Researcher: The target is small ribosomal subunit protein uS17: MSDKIRTLQGRVTSNKMDKTITVAIERQVKHPIYGKYIKRTTKIHAHDEANQCNEGDVVAIRECRPLSKTKSWTLVEVVSKA

The starting antibody Fv is: VH: QVQLQESGPGLVKPSETLSLTCTVSGFSVSGYEWHWVRQAPGKGLEWLGVIINGIHVDYNTPFTSRLTISVDTSKNQFSLKLSSVTAADTAVYYCARALLDAFEHWGQGTLVTVSS VL: EIVLTQSPDFQSVTPKEKVTITCRASQSVDDYLHWYQQKPDQSPKLLIKHASTLASGIPSRFSGSGSGTDFTLTINSLEAEDAATYYCQQSDSYPLTFGQGTKLEIK

The predicted pose of the binder on its target:
Amino acid sequence: MSDKIRTLQGRVTSNKMDKTITVAIERQVKHPIYGKYIKRTTKIHAHDEANQCNEGDVVAIRECRPLSKTKSWTLVEVVSKA
Amino acid sequence: QVQLQESGPGLVKPSETLSLTCTVSGFSVSGYEWHWVRQAPGKGLEWLGVIINGIHVDYNTPFTSRLTISVDTSKNQFSLKLSSVTAADTAVYYCARALLDAFEHWGQGTLVTVSS
Amino acid sequence: EIVLTQSPDFQSVTPKEKVTITCRASQSVDDYLHWYQQKPDQSPKLLIKHASTLASGIPSRFSGSGSGTDFTLTINSLEAEDAATYYCQQSDSYPLTFGQGTKLEIK
Repeated sequence: MSDKIRTLQGRVTSNKMDKTITVAIERQVKHPIYGKYIKRTTKIHAHDEANQCNEGDVVAIRECRPLSKTKSWTLVEVVSKA
Repeated sequence: QVQLQESGPGLVKPSETLSLTCTVSGFSVSGYEWHWVRQAPGKGLEWLGVIINGIHVDYNTPFTSRLTISVDTSKNQFSLKLSSVTAADTAVYYCARALLDAFEHWGQGTLVTVSS
Repeated sequence: EIVLTQSPDFQSVTPKEKVTITCRASQSVDDYLHWYQQKPDQSPKLLIKHASTLASGIPSRFSGSGSGTDFTLTINSLEAEDAATYYCQQSDSYPLTFGQGTKLEIK
């Protein structure tokens, strides 16, 4: 059975923890009452083994087997630097 | 500019471990996606596995019990170890870098022959 | 595992003609389908990424189309240097898989 590759893009909001970045993922969801689209932001912890990311960087992250209870995503690319 | 080069023994005896190293220049091996792909003589391309961000691995199903992909950050290298080899493992082995799994950079390839 | 089936396996082609190679996926891969060219004794070279995006440095006579399960690589006005084996590859799901290859020869 194939294992779907899940990749998200977002902006680094924190790199203060060792080998860990916090990435803000913005998406549009349909408002349940108004029916128009609104922006929602989810923050995800991702692994940055080389500590290469800075706040404001746009990154791609990929879901992987959990490294810890709170970290199941890993950095795959720095798309643009702040 | 990214450059990849495979190195290792060209001849391996059956039942032993095939060991190859890919030397990376231009990028840290601790980031990004680093893949191994092989091609048996006269055959098509076969994906073996990936190491992502230096620690996350995924292996093609037939190789899950025999394959190890790892990094050596001090030498900026990643490596392949394939245990218990047979003649079916004779192939040209490529290391490659993917951007969102499109293989944009390839090493030159190294032929490994499994023979007694 | 997603199986990629290319057609044809082999084609002998006259220069300056249009060539079409197809790749069919066993399930949808959206646009996560890439094309490579491999000449004898050389590493594969990326031609098309994400179904239709031409890779850097690739001549405009190459193009790709399709989404989901049916994909096409087109070489508009074949040149002698295009004699090679062509592979499709999907990156929708692990394991990453390649088509069996299409060998083009010049008549």

Modeller: All structures and binding effects discussed here are computed, not measured.

Researcher: With the binder's heavy (HC) and light (LC) chains each numbered sequentially, the first round is HC E33D + LC Y94R. What happens?

Modeller: Predicted affinity is lower, so the starting sequence remains the working design. HC Glu33 originally forms a salt bridge with target Arg62, and LC Tyr94 hydrogen-bonds to the same arginine. The variant cannot be placed reliably, leaving its contacts and each change's role unknown.

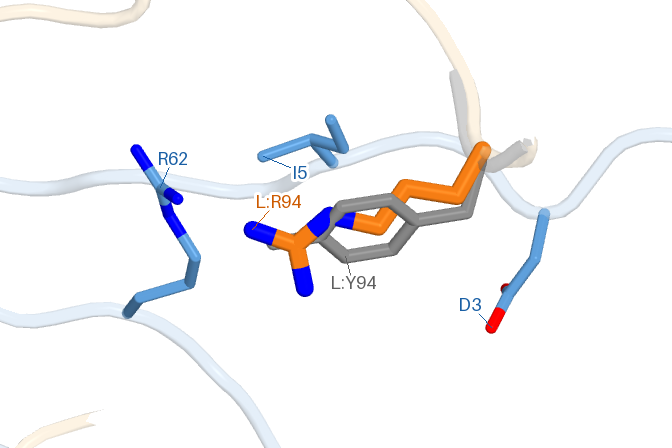
LC Y94R, overlaid on the earlier pose, with the old side chain gray, the new one orange, and target Asp3, Ile5 and Arg62 blue. Here and below, any dashes link polar atoms that lie close in one sampled model; the text follows the consensus of the predictions, so the two can differ.

Researcher: What about HC E33Y alone?

Modeller: It is expected to hurt badly and is dropped. No trustworthy pose emerges, but tyrosine is bulky and neutral, so losing the charge pairing with target Arg62 is a likely cause.

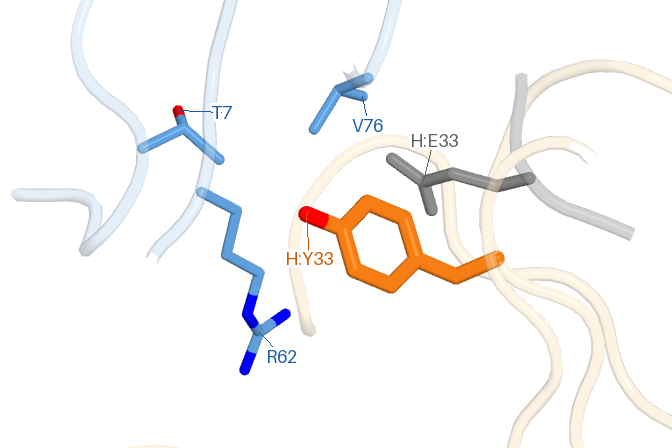
HC E33Y with target Thr7, Arg62 and Val76.

Researcher: How does HC L99R + LC S93Y fare?

Modeller: The pair is computed to be favorable and enters the working design. HC Leu99 only rests against target Glu77, whereas arginine adds a salt bridge. LC Ser93 touches target Ser2, while the larger tyrosine also reaches Asp3 and Lys4. Either change could supply the gain.

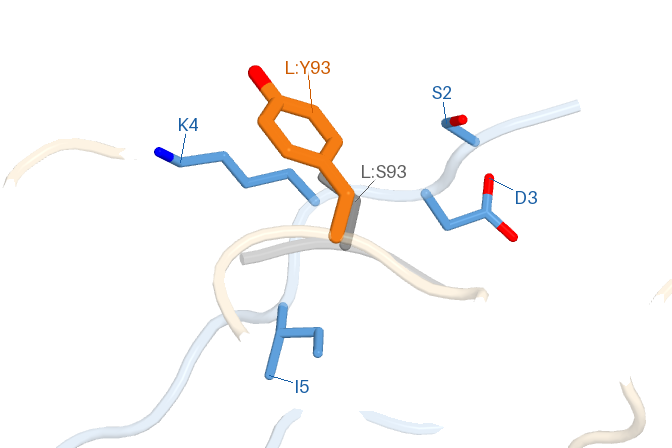
LC S93Y with target Ser2, Asp3, Lys4 and Ile5.

Researcher: And HC I52L?

Modeller: Predicted affinity is about the same, so isoleucine stays. Leucine turns glancing contacts with target Arg62 and Thr74 into closer packing, but HC Ile55 loses touch with target Glu49, perhaps cancelling any benefit.

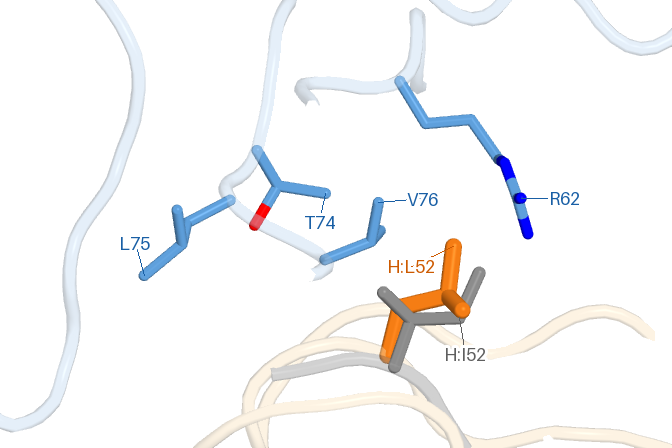
HC I52L with target Arg62, Thr74, Leu75 and Val76.

Researcher: What comes of HC I55V + HC D101L?

Modeller: It is superior by the score, and both changes carry forward. The smaller HC Val55 keeps contact with target Glu49 but leaves His47 and Leu67. HC Leu101 trades aspartate's salt bridge with target Arg62 for packing against Ile5 and Arg62, and LC Tyr94 loses its hydrogen bond to that arginine. With HC Glu33 already supplying a countercharge, a second acid may be dispensable, though neither change is tested alone.

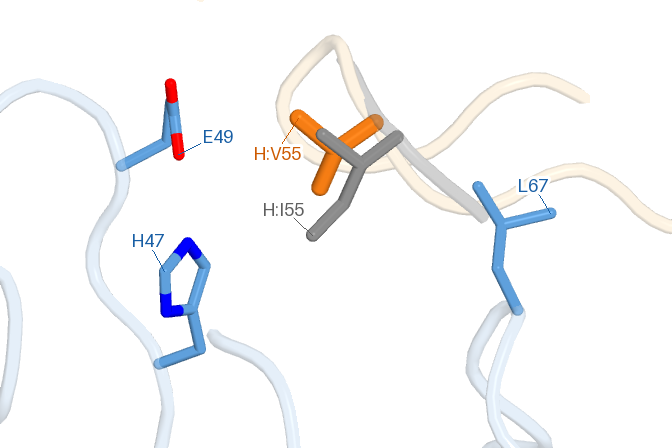
HC I55V with target His47, Glu49 and Leu67.

Researcher: Next is LC Y93W + LC Y94L.

Modeller: Predicted affinity is much lower, and both tyrosines stay. The new residues preserve the old contacts along target Ser2 through Ile5. Elsewhere, LC Asp92 gains packing against target Lys4, and HC Tyr32 loses a backbone hydrogen bond to target Val76. These shifts do not readily explain so large a drop.

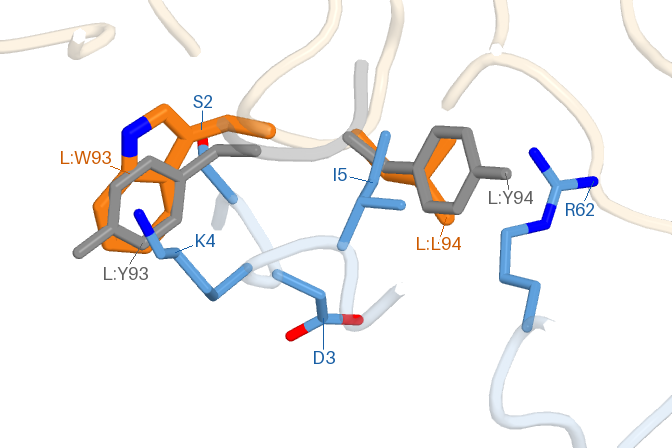
LC Y93W + LC Y94L with target Ser2, Asp3, Lys4, Ile5 and Arg62.

Researcher: What does HC R99K + LC Y94R do?

Modeller: It is computed to be roughly neutral and is not kept. Lysine preserves the salt bridge to target Glu77. LC Arg94 retains tyrosine's backbone hydrogen bond to target Asp3 and adds a salt bridge there. Other polar contacts appear too, but HC Tyr32 and HC Ile52 lose contacts with target Val76, possibly offsetting the gains.

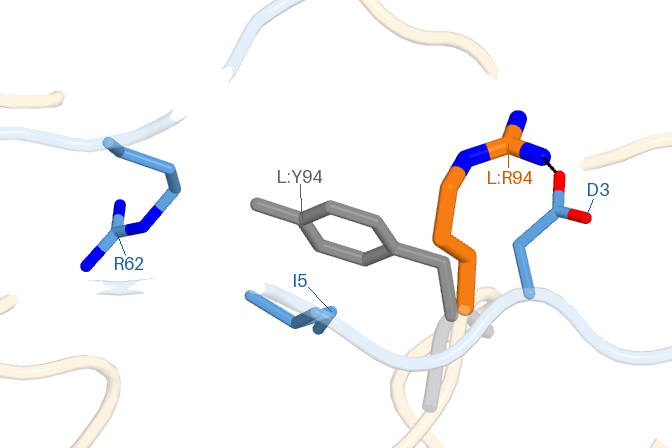
LC Y94R with target Asp3, Ile5 and Arg62.

Researcher: And HC E33V + HC N53Q?

Modeller: That pair is far inferior by the score and is discarded. Valine still touches target Val76 but cannot pair with the charge of Arg62. The longer glutamine exchanges asparagine's hydrogen bonds to target His47 and Thr74 for bonds to the backbone of Glu49 and Leu75. Either loss could matter, despite new contacts elsewhere.

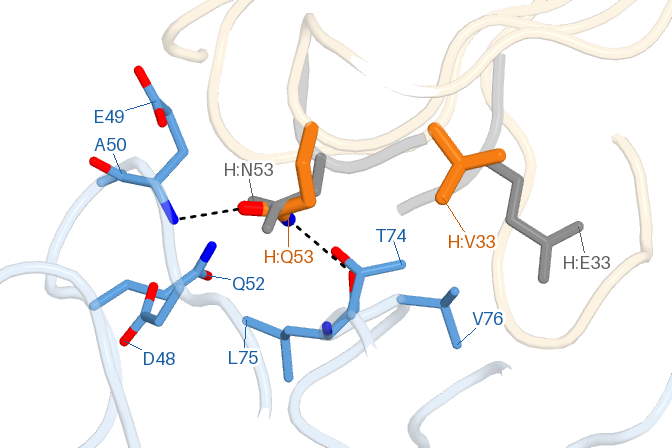
HC E33V + HC N53Q with target Glu49, Thr74, Leu75, Val76 and nearby residues.

Researcher: How about HC E33Q + LC D92W?

Modeller: It is computed to be strongly unfavorable, so the working design stands. There is no dependable pose to inspect. Both changes remove acids, which plausibly costs the salt bridges from HC Glu33 to target Arg62 and from LC Asp92 to target Lys4.

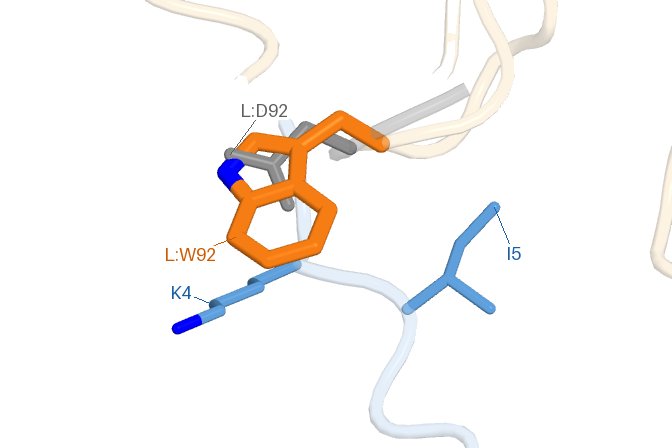
LC D92W with target Lys4 and Ile5.

Researcher: What happens with HC G54I?

Modeller: This change is expected to help and is adopted. Glycine has no lasting contact, while isoleucine lies against target Glu49, and neighboring HC Asn53 gains a hydrogen bond to that residue's backbone. The branched side chain may both add contact surface and steady the loop.

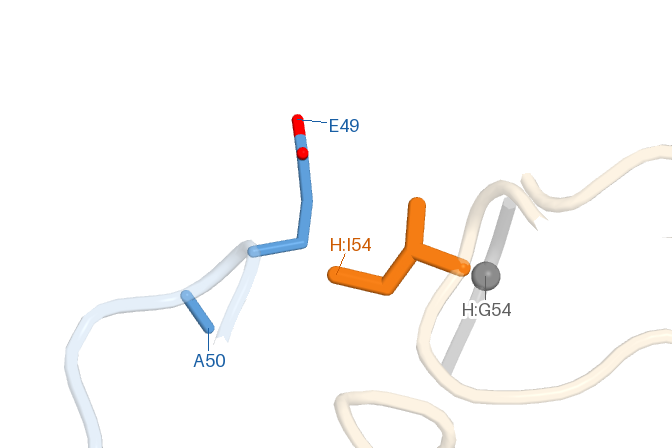
HC G54I with target Glu49 and Ala50.

Researcher: The next round is HC Y32R + HC R99L.

Modeller: The score is essentially level, and neither is retained. HC Arg32 replaces tyrosine's packing against target Glu77 with a salt bridge and makes a backbone hydrogen bond to target Val76. Meanwhile, HC Leu99 gives up its predecessor's bridge and only grazes Glu77. The charge pairing seems simply to move between loops.

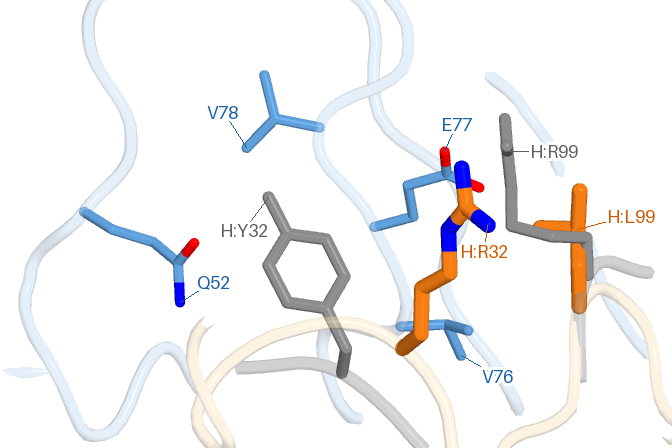
HC Y32R + HC R99L with target Gln52, Val76, Glu77 and Val78.

Researcher: What about HC I54T + HC Y59W?

Modeller: It is expected to hurt and is set aside. HC Trp59 reaches target Cys64 and Arg65, where tyrosine makes no consistent contact, but the smaller, more polar HC Thr54 loses most of the packing against target Glu49. That loss may outweigh the new contact, or tryptophan may carry its own cost.

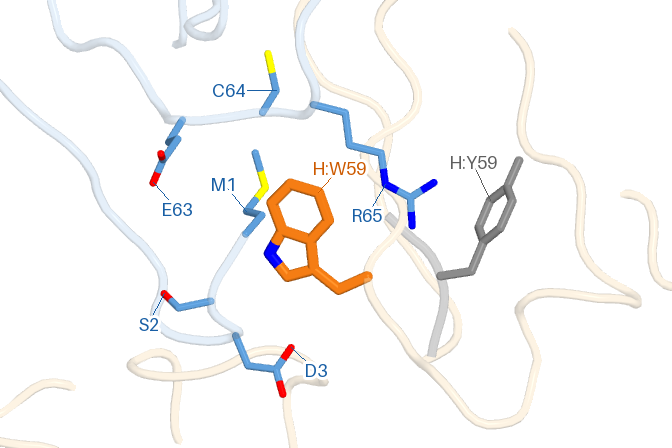
HC Y59W, with the earlier binder overlaid on the new pose, beside target residues including Glu63, Cys64 and Arg65.

Researcher: And HC G31N + HC Y32H?

Modeller: Predicted affinity is higher, making this the working design. Where glycine only brushes the target, HC Asn31 contacts Glu77 and hydrogen-bonds to the backbone of Val78. HC His32 keeps tyrosine's packing against target Glu77 and adds a backbone hydrogen bond with Val76, although HC Ile52 loses contact there. Together they appear to satisfy more of this strand's backbone groups.

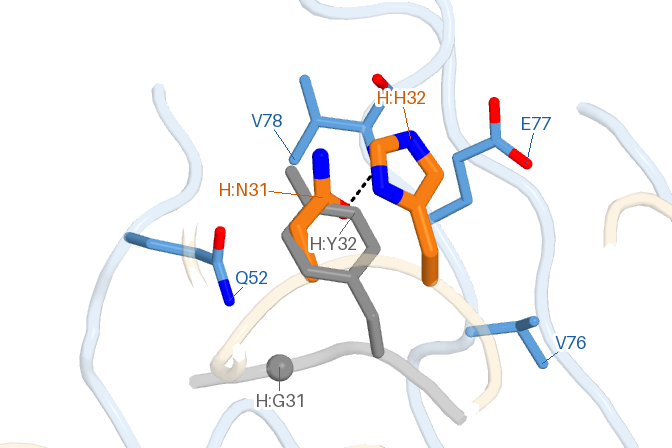
HC G31N + HC Y32H with target Gln52, Val76, Glu77 and Val78.

Researcher: How does HC N53L + HC I54K turn out?

Modeller: It is expected to hurt greatly and is rejected. Leucine's side chain cannot make asparagine's hydrogen bonds to target His47, Glu49 and Thr74, and merely leans on Glu49. Lysine loses isoleucine's packing against target Glu49 and Ala50, finding no stable partner despite the nearby acid. HC Asn31 also shifts from target Glu77 and Val78 to Gln52.

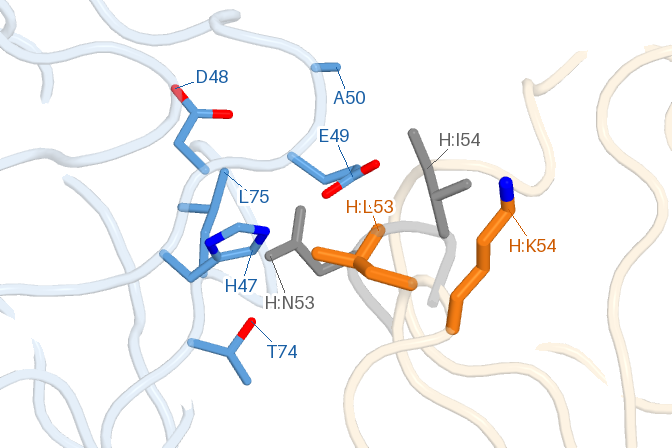
HC N53L + HC I54K with target His47 through Ala50, Thr74 and Leu75.

Researcher: What does LC Y94S do?

Modeller: Predicted affinity hardly moves, so tyrosine stays. Serine keeps both the backbone hydrogen bond with target Asp3 and the packing against Ile5. The ring therefore seems unnecessary, which casts suspicion on HC E33D and LC Y93W in the earlier unfavorable pairs without proving them responsible.

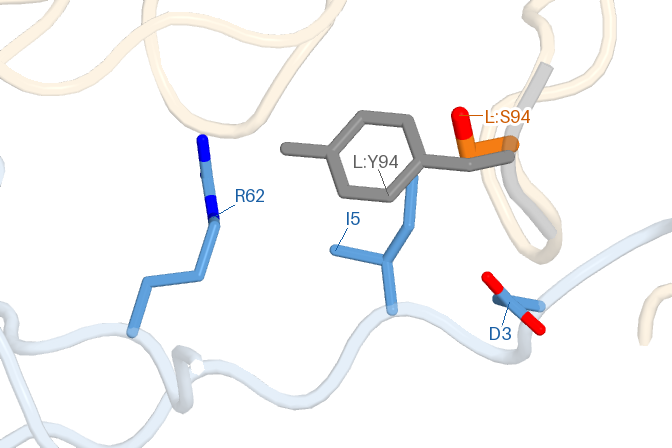
LC Y94S with target Asp3, Ile5 and Arg62.

Researcher: Which design is best overall?

Modeller: The one carrying HC G31N + Y32H + G54I + I55V + L99R + D101L and LC S93Y. It is far superior to the start by the score, and its interface is modelled with confidence. Its sequence is: VH: QVQLQESGPGLVKPSETLSLTCTVSGFSVSNHEWHWVRQAPGKGLEWLGVIINIVHVDYNTPFTSRLTISVDTSKNQFSLKLSSVTAADTAVYYCARARLLAFEHWGQGTLVTVSS VL: EIVLTQSPDFQSVTPKEKVTITCRASQSVDDYLHWYQQKPDQSPKLLIKHASTLASGIPSRFSGSGSGTDFTLTINSLEAEDAATYYCQQSDYYPLTFGQGTKLEIK

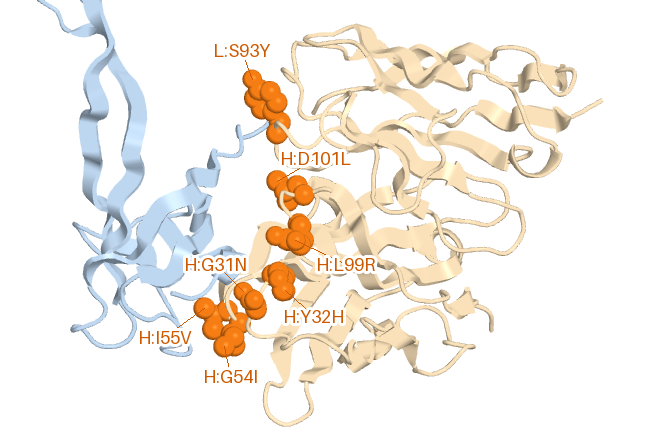
The whole final complex, with the target pale blue, the binder pale orange and side chains that differ from the start as orange spheres.

Researcher: What does this target want from a binder?

Modeller: The predictions favor matched charges at particular sites: HC Glu33 against target Arg62, a positive side chain such as HC Arg99 against target Glu77, and probably LC Asp92 against target Lys4. They also favor compact amides, with HC Asn53 bonding to target His47, Glu49 and Thr74, and HC Asn31 joining HC His32 along the target's Val76 to Val78 strand.

Hydrophobic packing completes the interface. HC Ile54 against target Glu49 and Ala50 is the only gain traced to a single change. HC Leu101 near target Ile5 and LC Tyr93 along the target's N-terminus each belong to a favorable pair, while LC position 94 seems to work mainly through its backbone.

The predictions argue against replacing HC Glu33 or HC Asn53, putting polar residues at HC position 54, or putting tryptophan at LC positions 92 and 93, although most of that evidence comes from paired changes.